Biochemist: The target is an SMI1/KNR4 family protein from Campylobacterales, and the binder is a nanobody.

Target: MRFMFVEHCEIKDILDLKLKQEVIDFLIKNNAGTPKNRELHINGRIYVFNNVLNFNPNSKYENVRDYIKNLKDILDNEIPFGRDGFGNIYLVDLDSCLVRFYEHESGNKIELLPFNSFVKLFRMDDDI

Starting nanobody: EVQLVESGGGVVQPGGSLRLSCAASGFTIEDYDLYWYRQAAGIERELIASIDYFGITNTVDSVKGRFTISRDNSENTMYLQMNSLRAEDTGLYYCASHDASIFIVFGSGNTYWGQGTLVTVSS

Predicted starting complex, target first:
Amino acid sequence: MRFMFVEHCEIKDILDLKLKQEVIDFLIKNNAGTPKNRELHINGRIYVFNNVLNFNPNSKYENVRDYIKNLKDILDNEIPFGRDGFGNIYLVDLDSCLVRFYEHESGNKIELLPFNSFVKLFRMDDDI
Amino acid sequence: EVQLVESGGGVVQPGGSLRLSCAASGFTIEDYDLYWYRQAAGIERELIASIDYFGITNTVDSVKGRFTISRDNSENTMYLQMNSLRAEDTGLYYCASHDASIFIVFGSGNTYWGQGTLVTVSS
């Protein structure tokens, strides 16, 4: 799995977010990165994954802590970790590790996949 | 003073092409997420393309393959190349910018808009 534009992020800087280890491992490896193939096929629909948000606490751009602050009224035991190109947000549940897709215009949350299954979608595109 | 100025609109036959420009002043576009919207008469403004501060582009399905968003950081200008134009592409085209710190609430807070440039596709 090779994401482009990855920025270094240290585990110590995200421990306060209370993420499960499997989520941490993915986010540290791919922080702020963009997958080579951004189109994910889930349940008969194409979802665009533009980039992982930036988990560095002092990032000027795409700072996850700014996302958490601005989304506080819609987050329910969830952390935003990615986005598409149209303002929609990928969320991960802190306890179940379910991935949800938040559609900002409708306010709907769509359950997608468990996090481990979700990240496997990127590996199929990386095998070239 | 922050300004976005669109140009390049006009009247074109179906199947024709136009290139829209969005010249920015008062800020450096390299640090911003940039957008093209269009608005047909009587309907809501729709987002059709984006280019983020990384340079990654996205276009909606209705224009995918026909419209290409790009930018030239040295000219501080964003572009929309529109090919294979159709009657339903007629409308007022706006560029917009948003500080790249958060790419989540279009039209909220610190969004800057141009005045629009009219595109008419007619026989």

How does this design sit?

Structural biologist: Every structure and outcome here is computed, and none rests on a binding measurement. Numbering runs sequentially along each chain, without an antibody scheme. In CDR2, Asp52 forms a salt bridge with target Arg83, Asn58 hydrogen-bonds to target Arg38 and Asn50, and Ile56 lies against target Phe5, Thr34 and Arg38. Binder Asp31, Tyr53 and Ala100 gather around target Tyr61. In the framework, Leu47 and Val60 touch target Phe86, and Lys64 pairs with target Glu39.

Biochemist: What does F103Y do in CDR3?

Structural biologist: The design is predicted to bind worse. Phe103 only grazes target Tyr67, and the tyrosine version has no reliable pose, so the contacts leave the cost of the hydroxyl unexplained. The starting design remains the parent.

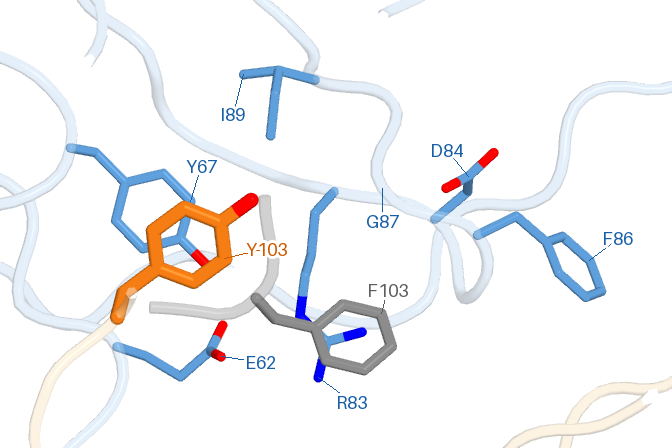
F103Y overlaid on the parent's pose, with the old side chain gray, the new one orange and target residues, including Tyr67, Arg83 and Phe86, blue. Here and below, any dashes link polar atoms that lie close in one sampled model; the description keeps to bonds found in a majority of the models.

Biochemist: And S50F/T59V in CDR2?

Structural biologist: The modelled interaction gets weaker. Ser50 hydrogen-bonds to the backbone of target Gly85, while Thr59 hardly reaches target Phe86. Phenylalanine cannot keep that bond, but the new pose is uncertain and either mutation could be responsible.

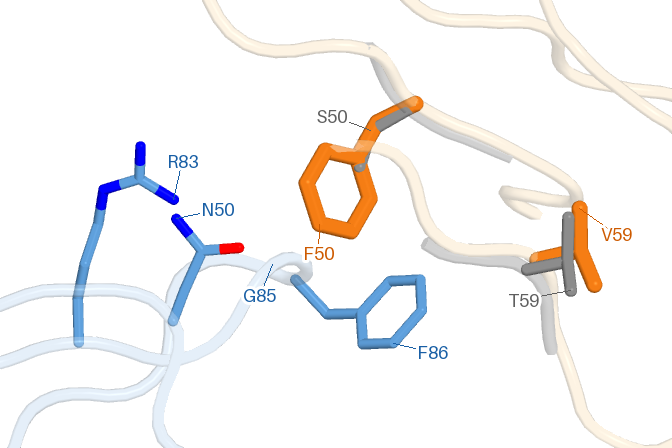
S50F/T59V overlaid on the parent's pose, with target Asn50, Arg83, Gly85 and Phe86.

Biochemist: How about F106W in CDR3?

Structural biologist: It is expected to hurt. Phe106 rests against target His104. The larger indole may not fit there, though no dependable pose emerges to show it.

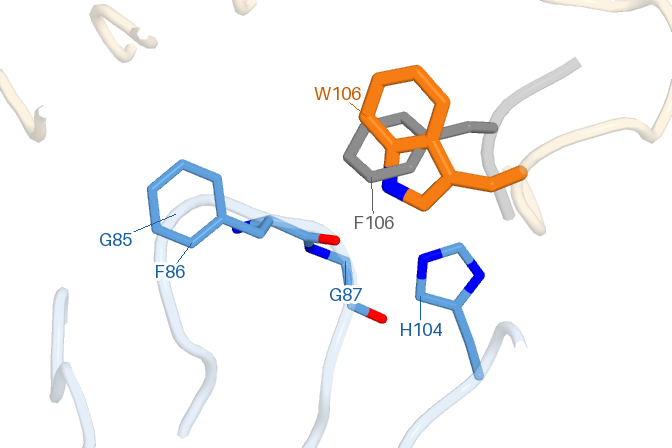
F106W with target Gly85, Phe86, Gly87 and His104.

Biochemist: What happens with T57A in CDR2?

Structural biologist: The modelled interface improves greatly, and this becomes the parent. Both residues hydrogen-bond to target Arg38 through their backbone, so direct contacts don't explain the gain. Perhaps removing threonine's beta branch lets the loop settle more comfortably.

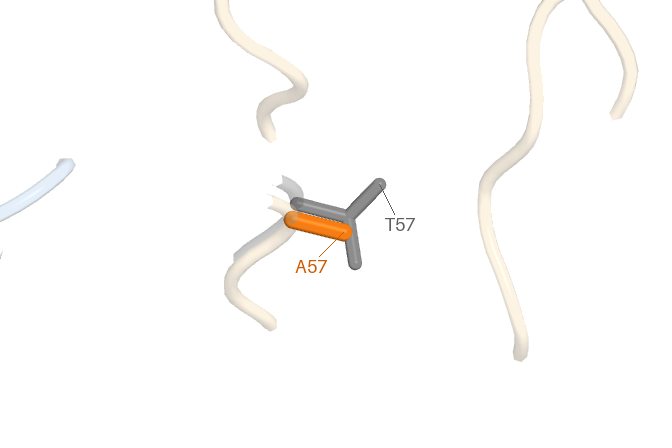
T57A, with no target residue near enough to draw.

Biochemist: On that parent, what about S101R/F103Y in CDR3?

Structural biologist: The predicted effect is negative. Arg101 lies against target Lys60 and Tyr61, as serine does. In this parent Phe103 nestles against the target's helical Tyr67, Asn70 and Leu71, and tyrosine keeps these and adds Ile89. Binder Asp33 also gains a salt bridge to target Arg83, so the contacts don't account for the loss. The earlier F103Y result makes the hydroxyl a suspect.

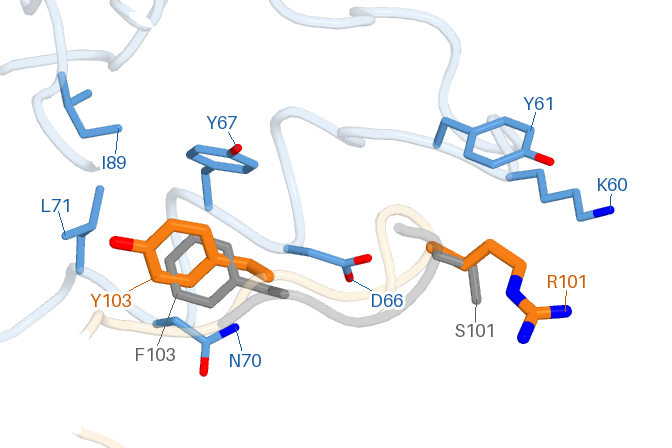
S101R/F103Y with target Lys60, Tyr61, Tyr67, Asn70, Leu71 and Ile89.

Biochemist: And F106G?

Structural biologist: That design is predicted to bind far worse. The parent's Phe106 covers target Phe86, Gly87 and His104. Glycine removes the ring and may loosen the loop, which could explain why no convincing pose is found.

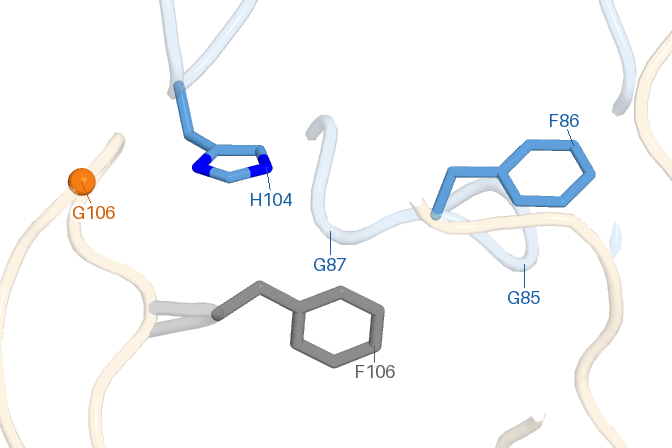
F106G overlaid on the parent's pose, with target Phe86, Gly87 and His104.

Biochemist: What does I56D/F106I do across CDR2 and CDR3?

Structural biologist: The modelled interface deteriorates sharply, leaving the pose uncertain. Aspartate puts a charge where Ile56 meets target Phe5, Thr34 and Arg38, and isoleucine replaces the flat ring beside target His104. Either could spoil the packing.

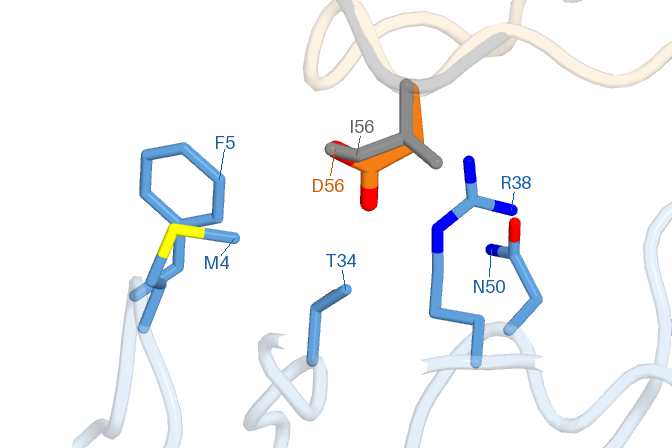
I56D overlaid on the parent's pose, with target Phe5, Thr34 and Arg38.

Biochemist: How does Y53H/S101R fare, in the same two loops?

Structural biologist: The modelled interaction gets stronger, and both mutations are carried forward. His53 keeps tyrosine's contact with target Tyr61, and Arg101 keeps serine's with target Lys60 and Tyr61. The gains appear elsewhere: binder Asp31 and Asp33 form salt bridges with target Lys60 and Arg83 respectively, and binder Ser50 reaches target Phe86. The loops may seat better, though neither mutation can be credited alone.

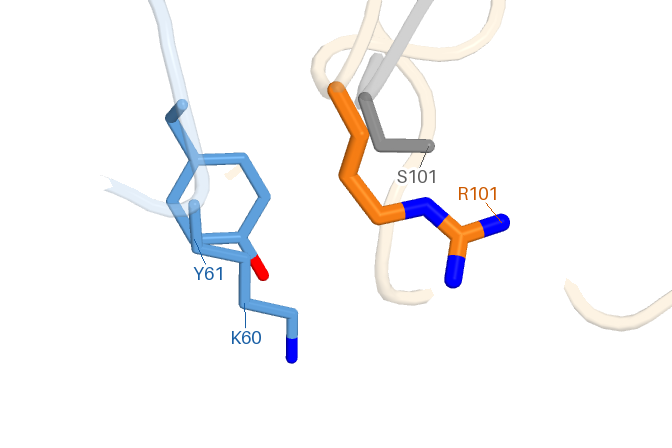
S101R with target Lys60 and Tyr61.

Biochemist: What about D33N in CDR1?

Structural biologist: Its predicted effect is negative. Asp33 sits near the like charge of target Glu62 but pairs with target Arg83, whereas asparagine only brushes both. The salt bridge seems to be worth more than relief from repulsion, even with a new backbone hydrogen bond between binder Ala100 and target Glu62.

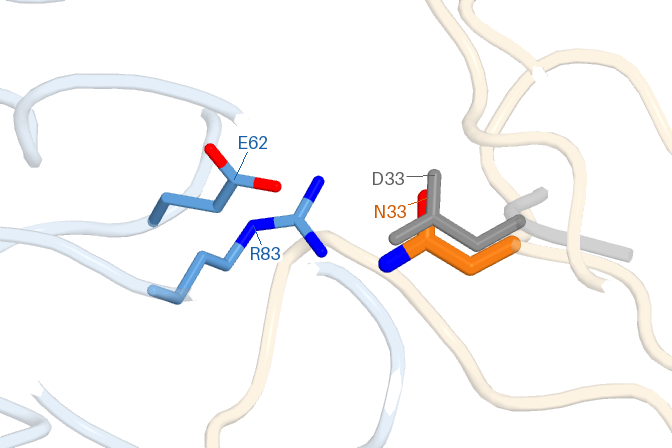
D33N with target Glu62 and Arg83.

Biochemist: And A57V?

Structural biologist: It is expected to hurt badly. The backbone bond to target Arg38 persists, so again the contacts give no reason. Valine is beta-branched like threonine, and both fall well behind alanine, which suggests that this position has little tolerance for branching or bulk.

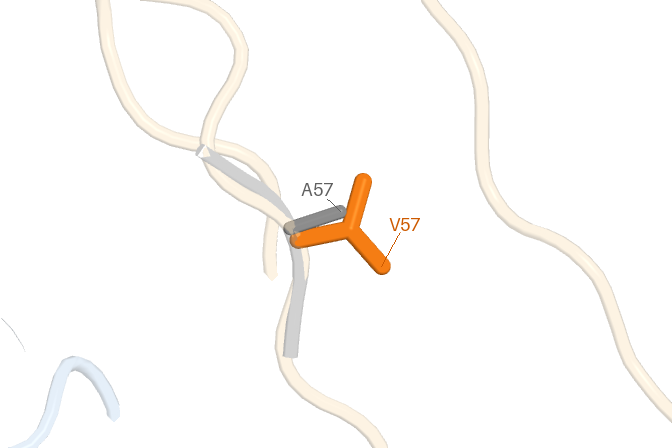
A57V, with no target residue within drawing range.

Biochemist: What comes of R101W?

Structural biologist: The modelled interaction gets weaker. Arg101 lies along target Lys60 and Tyr61, but tryptophan turns to target Tyr67 and Asn70, and the nanobody shifts. Binder Asp33 picks up target Tyr61, while binder Asp31 loses both that tyrosine and its salt bridge to target Lys60, apparently a poor exchange.

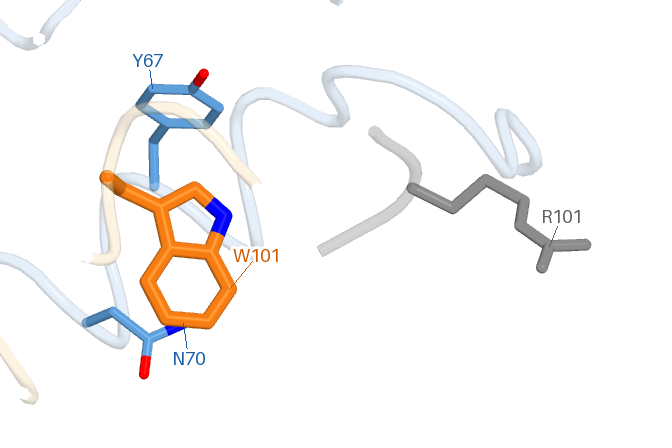
R101W with target Tyr67 and Asn70, the parent overlaid on the new pose.

Biochemist: And next door, A100E?

Structural biologist: The design is predicted to bind much worse. Ala100 tucks against target Tyr61, whereas glutamate finds no lasting partner. The pose moves, and binder Asp31 again lets go of target Lys60 and Tyr61. New contacts, such as binder Ile102 on target Tyr67, don't compensate. A long, charged side chain probably cannot occupy the methyl group's place.

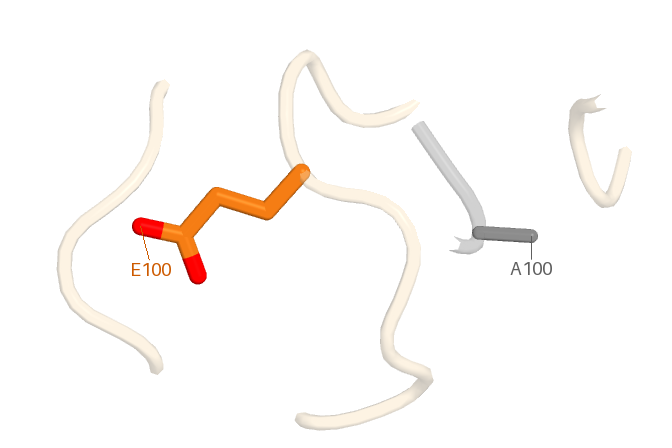
A100E, the parent overlaid on the new pose, with no target residue near enough to draw.

Biochemist: What does N58Y/R101F do?

Structural biologist: The predicted effect is strongly negative. In CDR2, Asn58 hydrogen-bonds to target Arg38 and Asn50 while touching target Val48 and Phe86, a fit that tyrosine is unlikely to reproduce. Phenylalanine also replaces the arginine beside target Lys60 and Tyr61. No trustworthy pose results, and the two effects can't be separated.

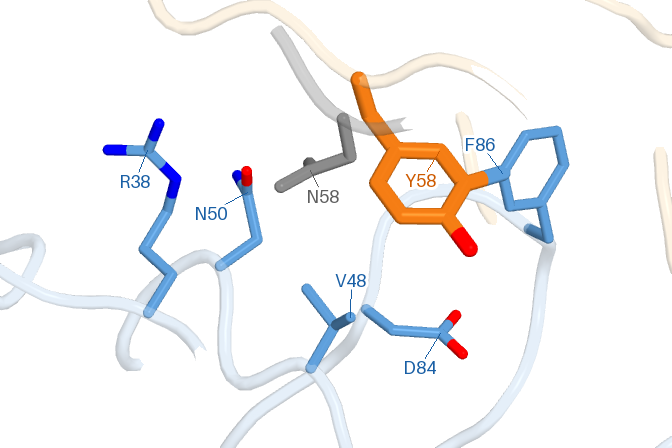
N58Y with target Arg38, Val48, Asn50 and Phe86.

Biochemist: How about D31Y/N58W?

Structural biologist: The modelled interface deteriorates severely, with no settled pose. In CDR1, tyrosine removes the charge that pairs Asp31 with target Lys60 and may disturb its hydrogen bond to target Tyr61. Tryptophan replaces the compact amide linking target Arg38 and Asn50. Both designs with a ring at binder position 58 fare badly, but each carries a second mutation.

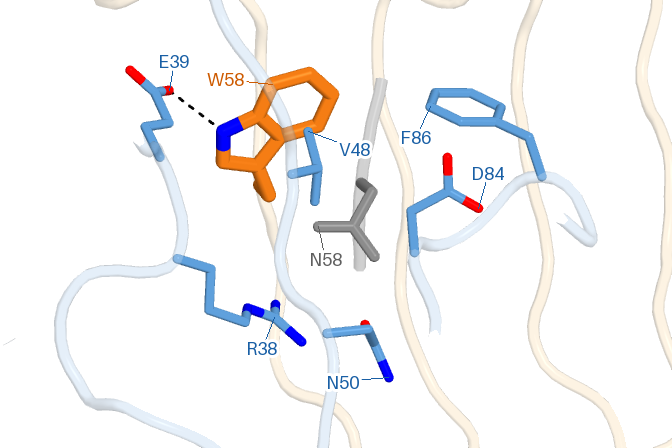
N58W with target Arg38, Glu39, Val48, Asn50 and Phe86.

Biochemist: And R101T/F103M?

Structural biologist: This pair is expected to hurt. Thr101 still touches target Lys60 and Tyr61. Met103 keeps phenylalanine's partners, target Tyr67, Asn70 and Leu71, and adds a hydrogen bond from its backbone to target Asp66. The contacts offer no clear cause, although flexible methionine may fit the helix less snugly than a ring.

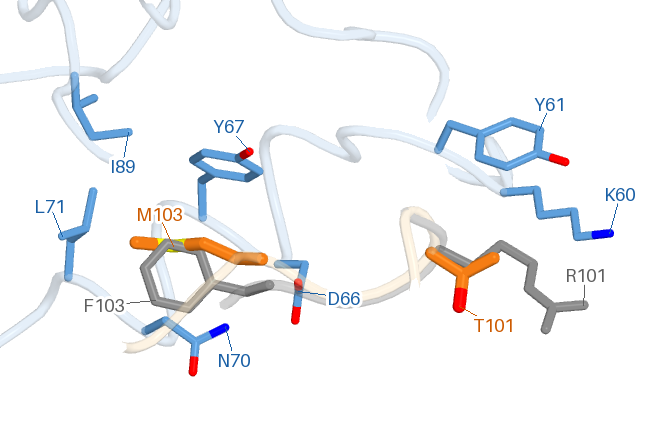
R101T/F103M with target Lys60, Tyr61, Asp66, Tyr67, Asn70 and Leu71.

Biochemist: What happens with F54R in CDR2?

Structural biologist: The design is predicted to bind better, and the mutation is kept. Phe54 touches only target Phe5. Arginine retains that contact, reaches target Asn51, and hydrogen-bonds to target Thr34 and the backbone of target Ala32. Its long stem can pack while its tip donates hydrogen bonds, which seems to outweigh the nearby positive charge of target Arg83.

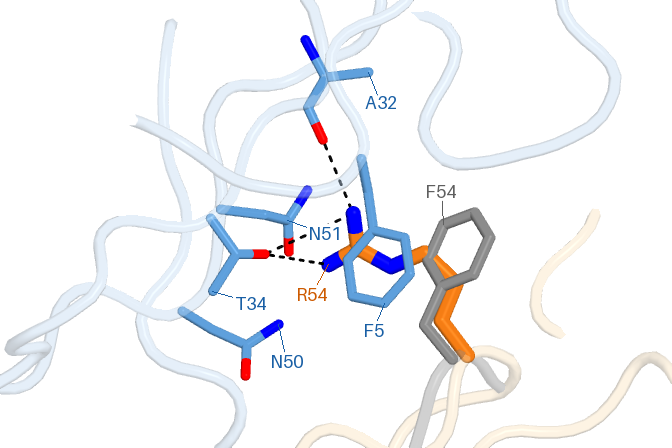
F54R with target Phe5, Ala32, Thr34, Asn50 and Asn51.

Biochemist: Which design ranks highest overall?

Structural biologist: Y53H/F54R/T57A/S101R, which is predicted to bind far better than the start and has a confidently modelled interface.

Its sequence: EVQLVESGGGVVQPGGSLRLSCAASGFTIEDYDLYWYRQAAGIERELIASIDHRGIANTVDSVKGRFTISRDNSENTMYLQMNSLRAEDTGLYYCASHDARIFIVFGSGNTYWGQGTLVTVSS

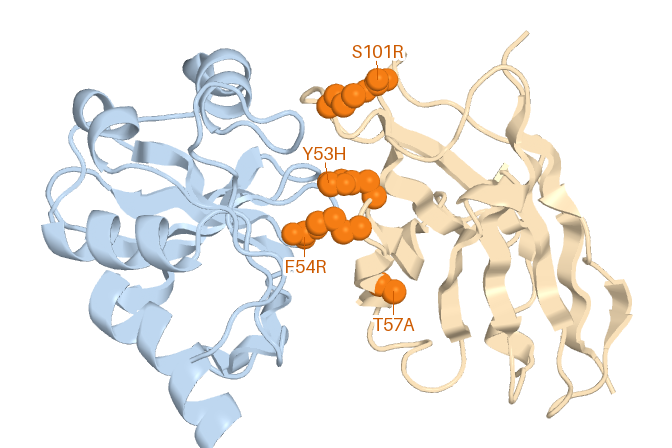
The whole final complex, with the target pale blue, the binder pale orange and side chains that differ from the start as orange spheres.

Biochemist: So what does this target want from a binder?

Structural biologist: The predictions favor a CDR2 that combines hydrogen bonding with close packing. That means Ser50 at target Gly85, Asp52 at target Arg83, Asn58 between target Arg38 and Asn50, a long donor like Arg54 reaching target Ala32 and Thr34, and hydrophobic Ile56 on target Phe5. Binder position 57 does best with small, unbranched alanine.

In CDR1 they favor acidic Asp31 and Asp33 opposite target Lys60 and Arg83. Binder His53, small Ala100 and Arg101 surround target Tyr61, with the histidine also hydrogen-bonding to target Glu62. CDR3 does best with plain phenylalanines, Phe103 on the target's helix and Phe106 by target Phe86 and His104, while the framework keeps its hold on target Phe86 and Glu39.

On the binder, the predictions argue against branching at 57, neutralizing 33, glutamate at 100, tryptophan at 101, tyrosine at 103, and shrinking or enlarging 106. Rings at 31, 50 or 58 and a charge at 56 also look unfavorable, though that evidence comes only from paired mutations.